# Mutating a minibinder against a DUF302 domain-containing protein from Diaporthe

Target sequence: MHAGGLGPSAAWLSLACLASLCQTISAHHPAQHTKVVTIEHMTIISRRTFEDTRLPVLNNFIVPPRNFGNLLSTLNKTEKAVQYEIGNPYTAARMIFHELGVALYAPIRVLLREEKGVAMFEYDRPRSTLGQFGNNMVNEIARELDRNLTALLMDAAGW

Starting binder sequence: SKLTAIEIFKLNNKFSKAFNKVQNTGYNKEINKEAIADLEEILEEFGDKLSPELKKMIEEAIELIENAKDDKDHKEVIKKLLKILKAVEKLL

Predicted starting complex, target first:
């Protein structure tokens, strides 16, 4: 490449190449819109066994807890994992009233799993998932949810 | 209070389950019978641990559901159950 490559033909070829590459990279269906969101993933290590850490209200959840350990056992893999959906419809309604997108994240999903004999809770923090909308009222409720959820799970984990 | 944190969590789940059955449909006699059963189970299980105010709200909700005849009444049932869920939210 040489400095004389700034001639009109070379400059136009470079711009056409960039325009073609941008079109290829940016191609998307007009009905599809993508947004990238930063999520805070929480892990709470339990001081108790997996079974003693389990939330005690079997069969009383809106959606029964999903026992993925049992699922894996049908595939000859021994693991301990249960997914919970935790929430209160009134709390959800208070947020959805201001931002309908909250309905995607209500109720809150929490995983209880075991890794090398150590039980732990994992969840995406409500303050991050619900915070993506930039709504002040939703953000205030989400911070309270985040504190209350963490307190519940810490207590269940023996802290 | 007479309720532990885990008991409050269980109470929240039971009310939320009953509410979801009702709010996901219009007026429906069979769903209403199930919701009454769910609320009566709460009264039986928690009994003396419930505040007098919360116990009264549950009893009033049962009566409202028993007397409901149409979608207009159904909206009033939903409003009553939401008031109970609001009271439970304050316990959490």

All structures and outcomes here are computed, not measured: each effect comes from comparing predicted interfaces.

## K21M

What does methionine do in place of K21, a residue in the binder's first helix with no steady target contact? K21M is predicted to be tolerated, with no gain, and is not kept. Methionine finds no lasting partner either, suggesting that this position contributes little.

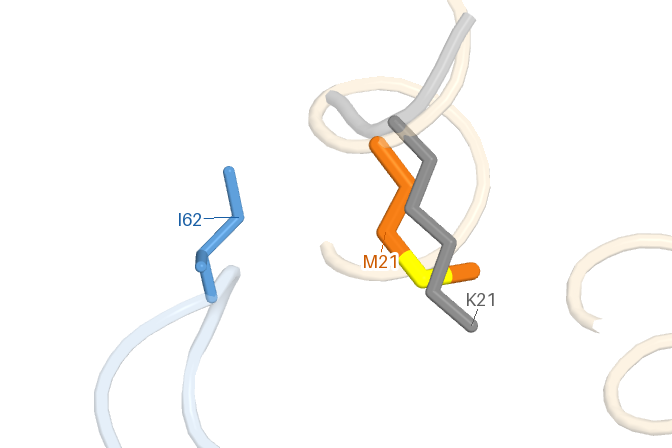
K21M near target I62, with the old side chain in gray, the new one in orange and the target in blue. Only one of the repeated predictions is pictured each time, with dashes for its possible hydrogen bonds; only those that persist from model to model count as bonds in the text.

## K10Q and K14L

In helix 1, binder K10 rests against target V57, while K14 touches and hydrogen-bonds to target N60. What happens when they become glutamine and leucine? The variant ranks about level with the starting design, which stays. Q10 lies against target L58, and L14 touches N60 without the hydrogen bond, so neither positive charge seems essential.

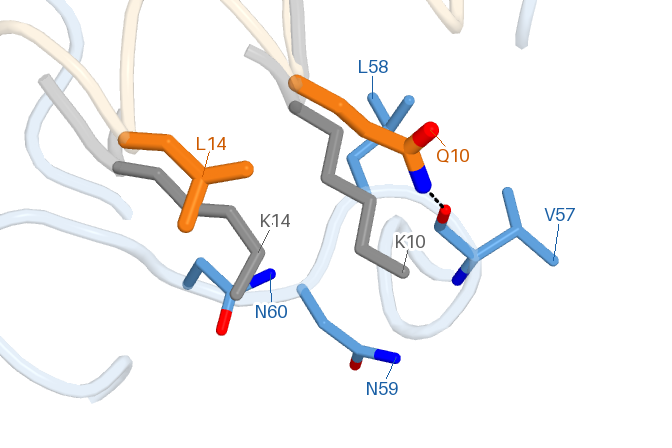
K10Q and K14L beside target V57, L58, N59 and N60.

## E89D

Binder E89, in helix 4, packs against target Y90 and R94, hydrogen-bonds to T91 and forms a salt bridge with R94. How does the shorter aspartate compare? The calculation disfavors E89D, and glutamate stays. Aspartate keeps the bond to T91 but loses the packing and salt bridge, probably because it cannot reach as far.

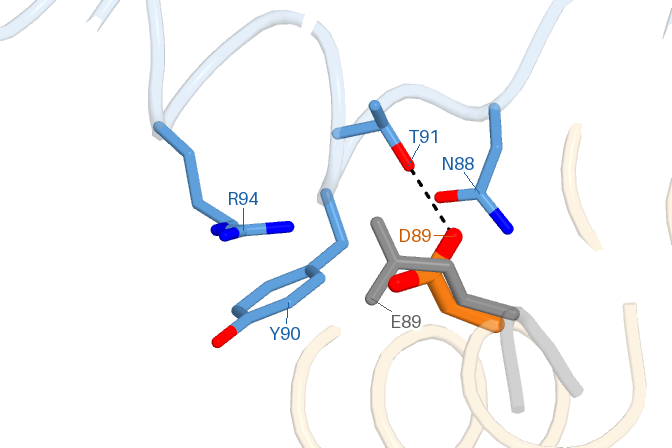
E89D with target N88, Y90, T91 and R94.

## L85V

Binder L85, also in helix 4, leans on target P89 and hydrogen-bonds through its backbone to target N88. What does valine do here? L85V ranks worse and is dropped. Both interactions survive, so the contacts do not explain the result. Valine branches close to the backbone, which may suit this helix poorly.

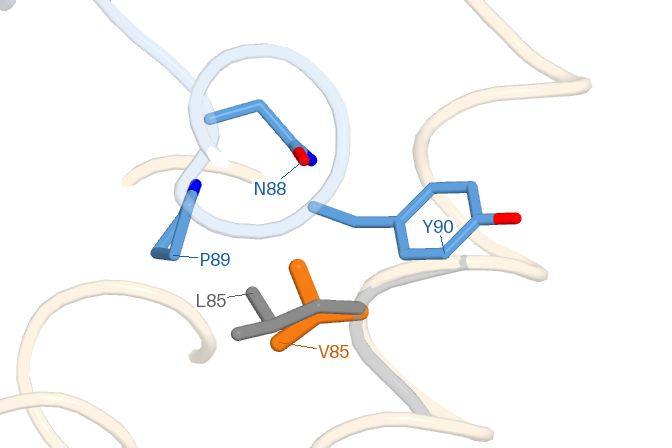
L85V next to target N88, P89 and Y90.

## K86Y

The binder's next residue, K86, lies against target Y90. How does a tyrosine fare beside that ring? K86Y scores far below the starting design and is discarded. The model cannot place the binder reliably, so there are no new contacts to interpret. A rigid ring may not fit where flexible lysine does.

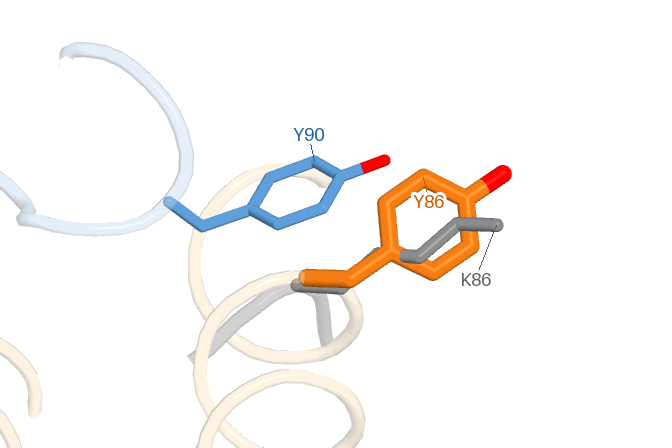
K86Y beside target Y90.

## E89M

What if binder E89, the partner of target Y90, T91 and R94, becomes the long but uncharged methionine? E89M is expected to hurt and is not adopted. Methionine touches only target N88, giving up the hydrogen bond and salt bridge. Length without the acidic group appears insufficient.

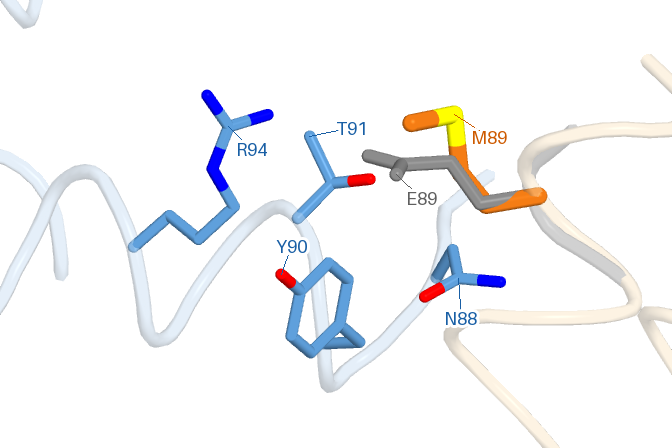
E89M among target N88, Y90, T91 and R94.

## E89R

How does arginine compare with binder E89 in its contacts with target Y90, T91 and R94? E89R is predicted to be severely damaging, so glutamate remains. No dependable binding arrangement emerges. Repulsion from the positively charged R94 is a plausible cause, and together the substitutions here suggest that both negative charge and reach matter.

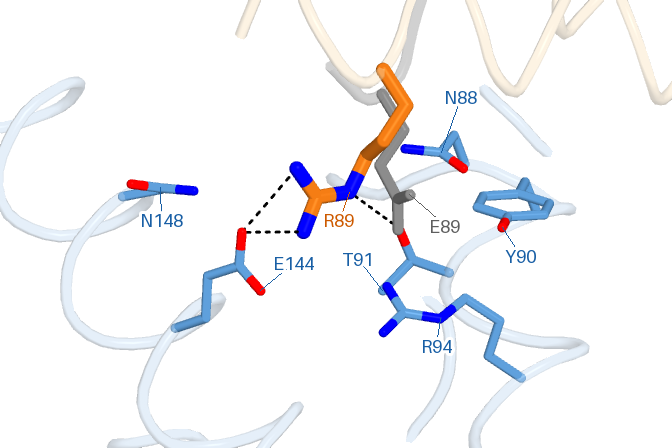
E89R with nearby target residues, including Y90, T91, R94 and E144.

## L85A

What follows when binder L85, which contacts target N88 and P89, shrinks to alanine? L85A ranks about the same as the starting design and is not carried forward. Alanine keeps the backbone bond to N88 and touches P89 and Y90. Leucine's bulk thus seems dispensable, and valine's setback may reflect shape, since leucine and alanine both suit helices better.

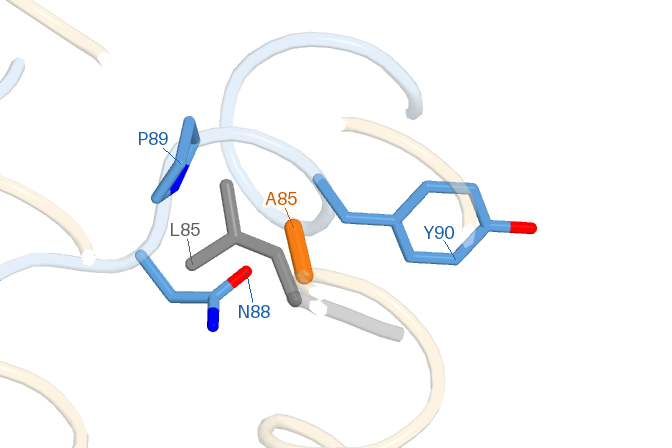
L85A facing target N88, P89 and Y90.

## A87E

Binder A87 sits in helix 4 without a steady target contact. What is the effect of glutamate there? The calculation favors A87E, which becomes the best design so far.

Glutamate makes no lasting target contact either. Elsewhere, binder I6 shifts from target P56 to V57, and binder F9 loses touch with target L55 and F61. These changes do not explain the gain, which may be indirect.

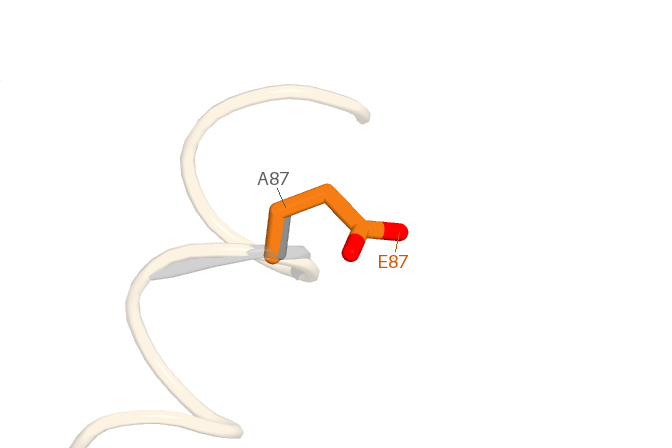
A87E, with no target residue close enough to be drawn.

## A5R

Near the start of helix 1, binder A5 has no consistent partner on the target. What does arginine do in its place? A5R scores above the A87E design and joins that mutation in the best design so far.

Arginine packs against A151 and L152 on a target helix, and binder F9 gains contact with target N148. The long side chain probably bridges a gap that alanine leaves open, bringing a positive charge near target D155.

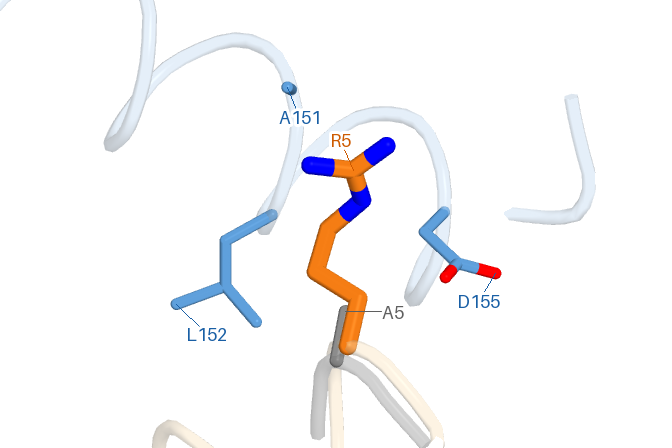
A5R alongside target A151, L152 and D155.

## S16V

Binder S16, in helix 1, touches target I62 and P89. How does the more hydrophobic valine fare against these nonpolar neighbors? S16V ranks worse than the best design so far, and serine stays. Valine touches the same residues, leaving no clear explanation in the contacts. Its branching may be awkward here, or serine's hydroxyl may be useful near the backbone of target G87.

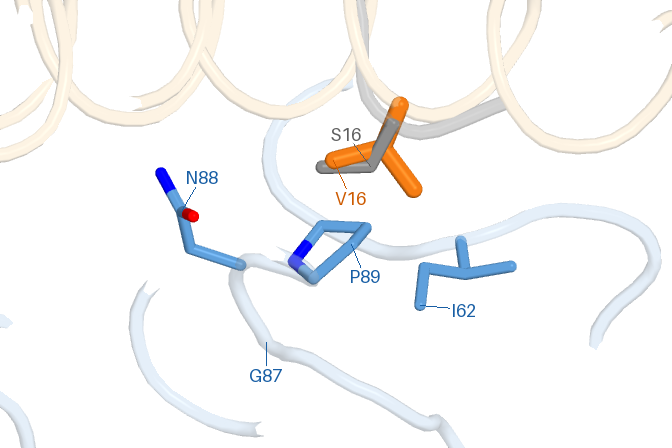
S16V with target I62, G87, N88 and P89.

## F19Y and L85F

Binder F19, in helix 1, and L85, in helix 4, both lean on target P89, and the L85 backbone bonds to target N88. What happens with tyrosine at 19 and phenylalanine at 85? The pair is strongly disfavored by the calculation and is set aside.

Both rings touch P89, but F85 packs against N88 without the backbone bond. Binder S16 also loses target P89, and binder L82 loses target Y90. Extra bulk may push the surfaces apart, though neither mutation can be singled out.

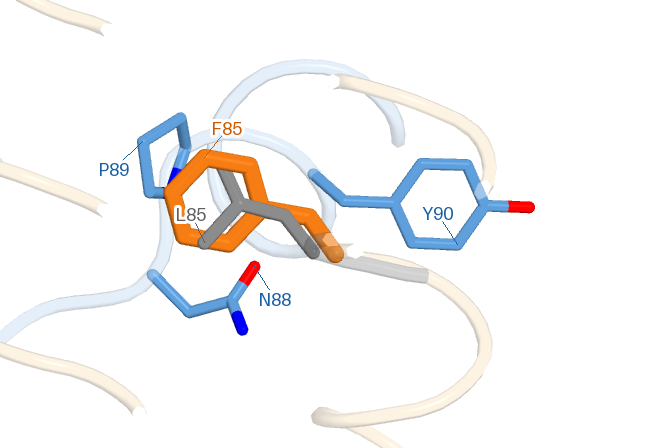
L85F against target N88, P89 and Y90.

## F9A and K14V

In helix 1, binder F9 now contacts target I86, N148 and L152, while K14 only grazes target N60. What comes of changing them to alanine and valine? The variant is predicted to be tolerated, but brings no advantage and is not kept.

A9 retains only L152, V14 has no steady partner, and binder I6 picks up target A156. Despite its broad contact, the phenylalanine ring seems dispensable, at least in this combination.

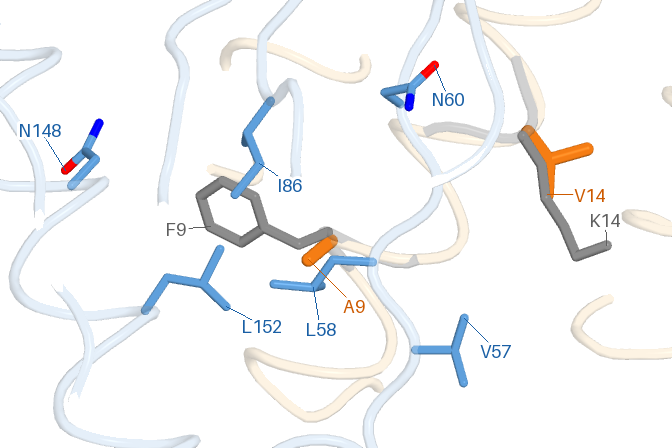
F9A and K14V with target residues including N60, I86, N148 and L152.

## N13S and L92M

Binder N13, in helix 1, touches F61 in a target loop, and the binder's terminal L92 just brushes target N88 and N148. How do serine at 13 and methionine at 92 compare? Together they are predicted to be advantageous, and both enter the best design so far, alongside A5R and A87E.

S13 nestles against target N60 and F61 and hydrogen-bonds to the F61 backbone. Binder K10 gains contact with target N59 and a backbone hydrogen bond to N60, while M92 remains marginal. Serine may let the loop settle closer, but its effect is not separated from methionine's.

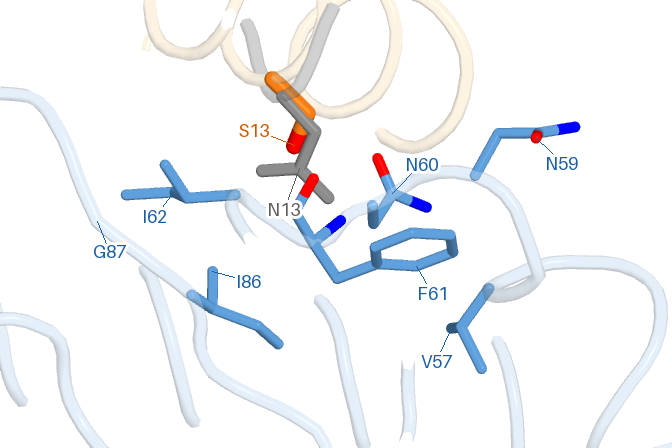
N13S beside the target loop containing N59, N60, F61 and I62.

## I42V

What does trimming I42 to valine do in the binder's second helix, where it has no steady target contact? I42V scores about level with the best design so far, and isoleucine is retained. Valine also stays out of the interface, so the unchanged ranking is unsurprising.

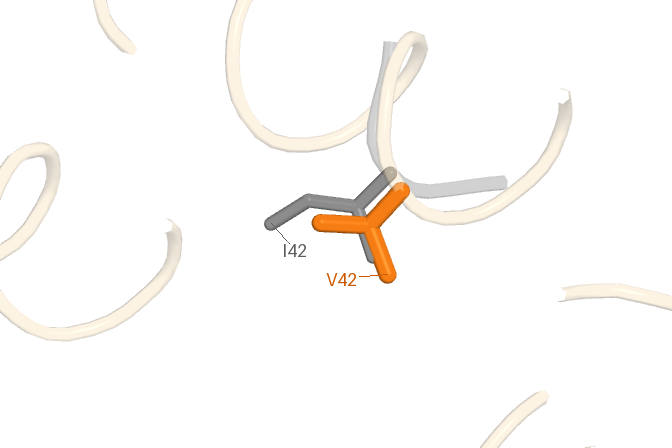
I42V, with no target residue near enough to appear.

## S13L

Binder S13 packs against target N60 and F61 and bonds to the F61 backbone. How does leucine fare there? S13L ranks far worse and is rejected.

Leucine touches I86 on a target strand instead, and the bond to F61 disappears. Binder K10, S16 and K17 also lose interactions with target N60, I62 and F61, respectively. A bulky side chain that cannot hydrogen-bond probably displaces the loop, consistent with a preference for a small polar residue.

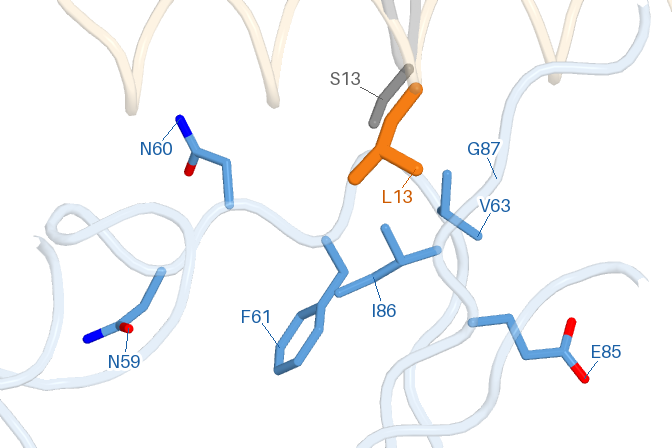
S13L with target residues including N60, F61, I86 and G87.

## F9L and K86W

Binder F9, in helix 1, rests on target N148 and L152, and K86, in helix 4, on target Y90. What happens with leucine at 9 and tryptophan at 86? The variant scores far below the best design so far and is not adopted. Its placement on the target is too uncertain to interpret. The earlier K86Y result makes tryptophan the likelier cause, although F9L is untested alone.

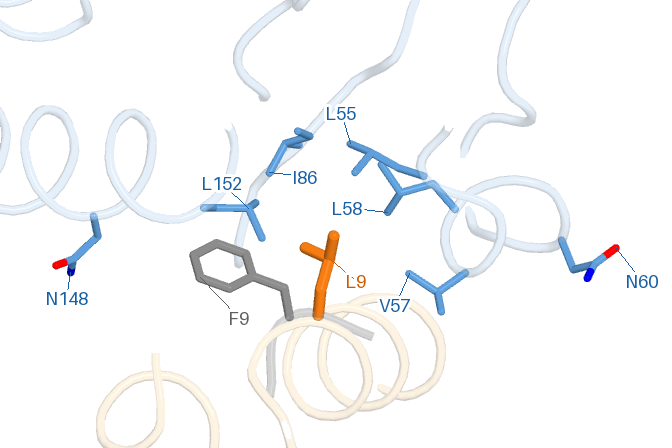
F9L among target residues including I86, N148 and L152.

## What this target wants from a binder

The best design overall carries A5R, N13S, A87E and L92M. It ranks far better than the start, with a confidently predicted interface.

Final binder sequence: SKLTRIEIFKLNSKFSKAFNKVQNTGYNKEINKEAIADLEEILEEFGDKLSPELKKMIEEAIELIENAKDDKDHKEVIKKLLKILKEVEKLM

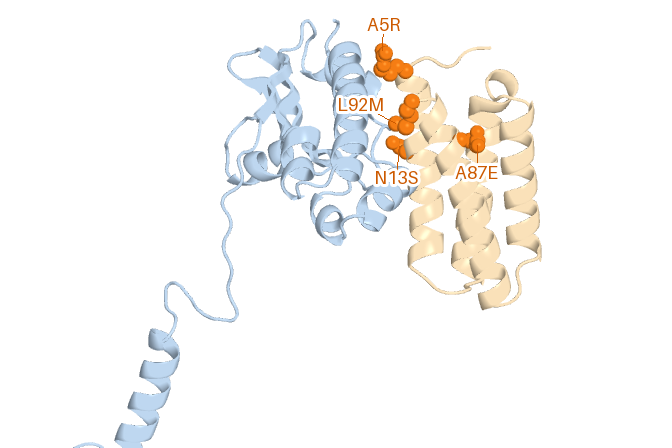
The whole final complex, with the target in pale blue, the binder in pale orange and side chains that differ from the start as orange spheres.

Binder helices 1 and 4 carry the modelled interface. In helix 1, the predictions favor a long, positive arginine at 5, which packs against target A151 and L152 and, in the final model, forms a salt bridge with D155. They favor small, polar serines at 13 and 16, which in that model bond to the backbones of target F61 and G87. Binder N12 also bonds to target G87 and N88, though it is never varied. Positions 9, 10 and 14 appear more forgiving.

In helix 4, the predictions favor glutamate at 89 for target T91 and R94, flexible lysine at 86 against target Y90, and leucine or alanine at 85 beside target N88 and P89. Glutamate at binder position 87 is also expected to help, for unclear reasons.

The calculations argue against leucine at binder position 13, valine at 16 or 85, aromatic rings at 86, the F19Y and L85F pair, and shortening, neutralizing or reversing the charge of the acidic side chain at 89.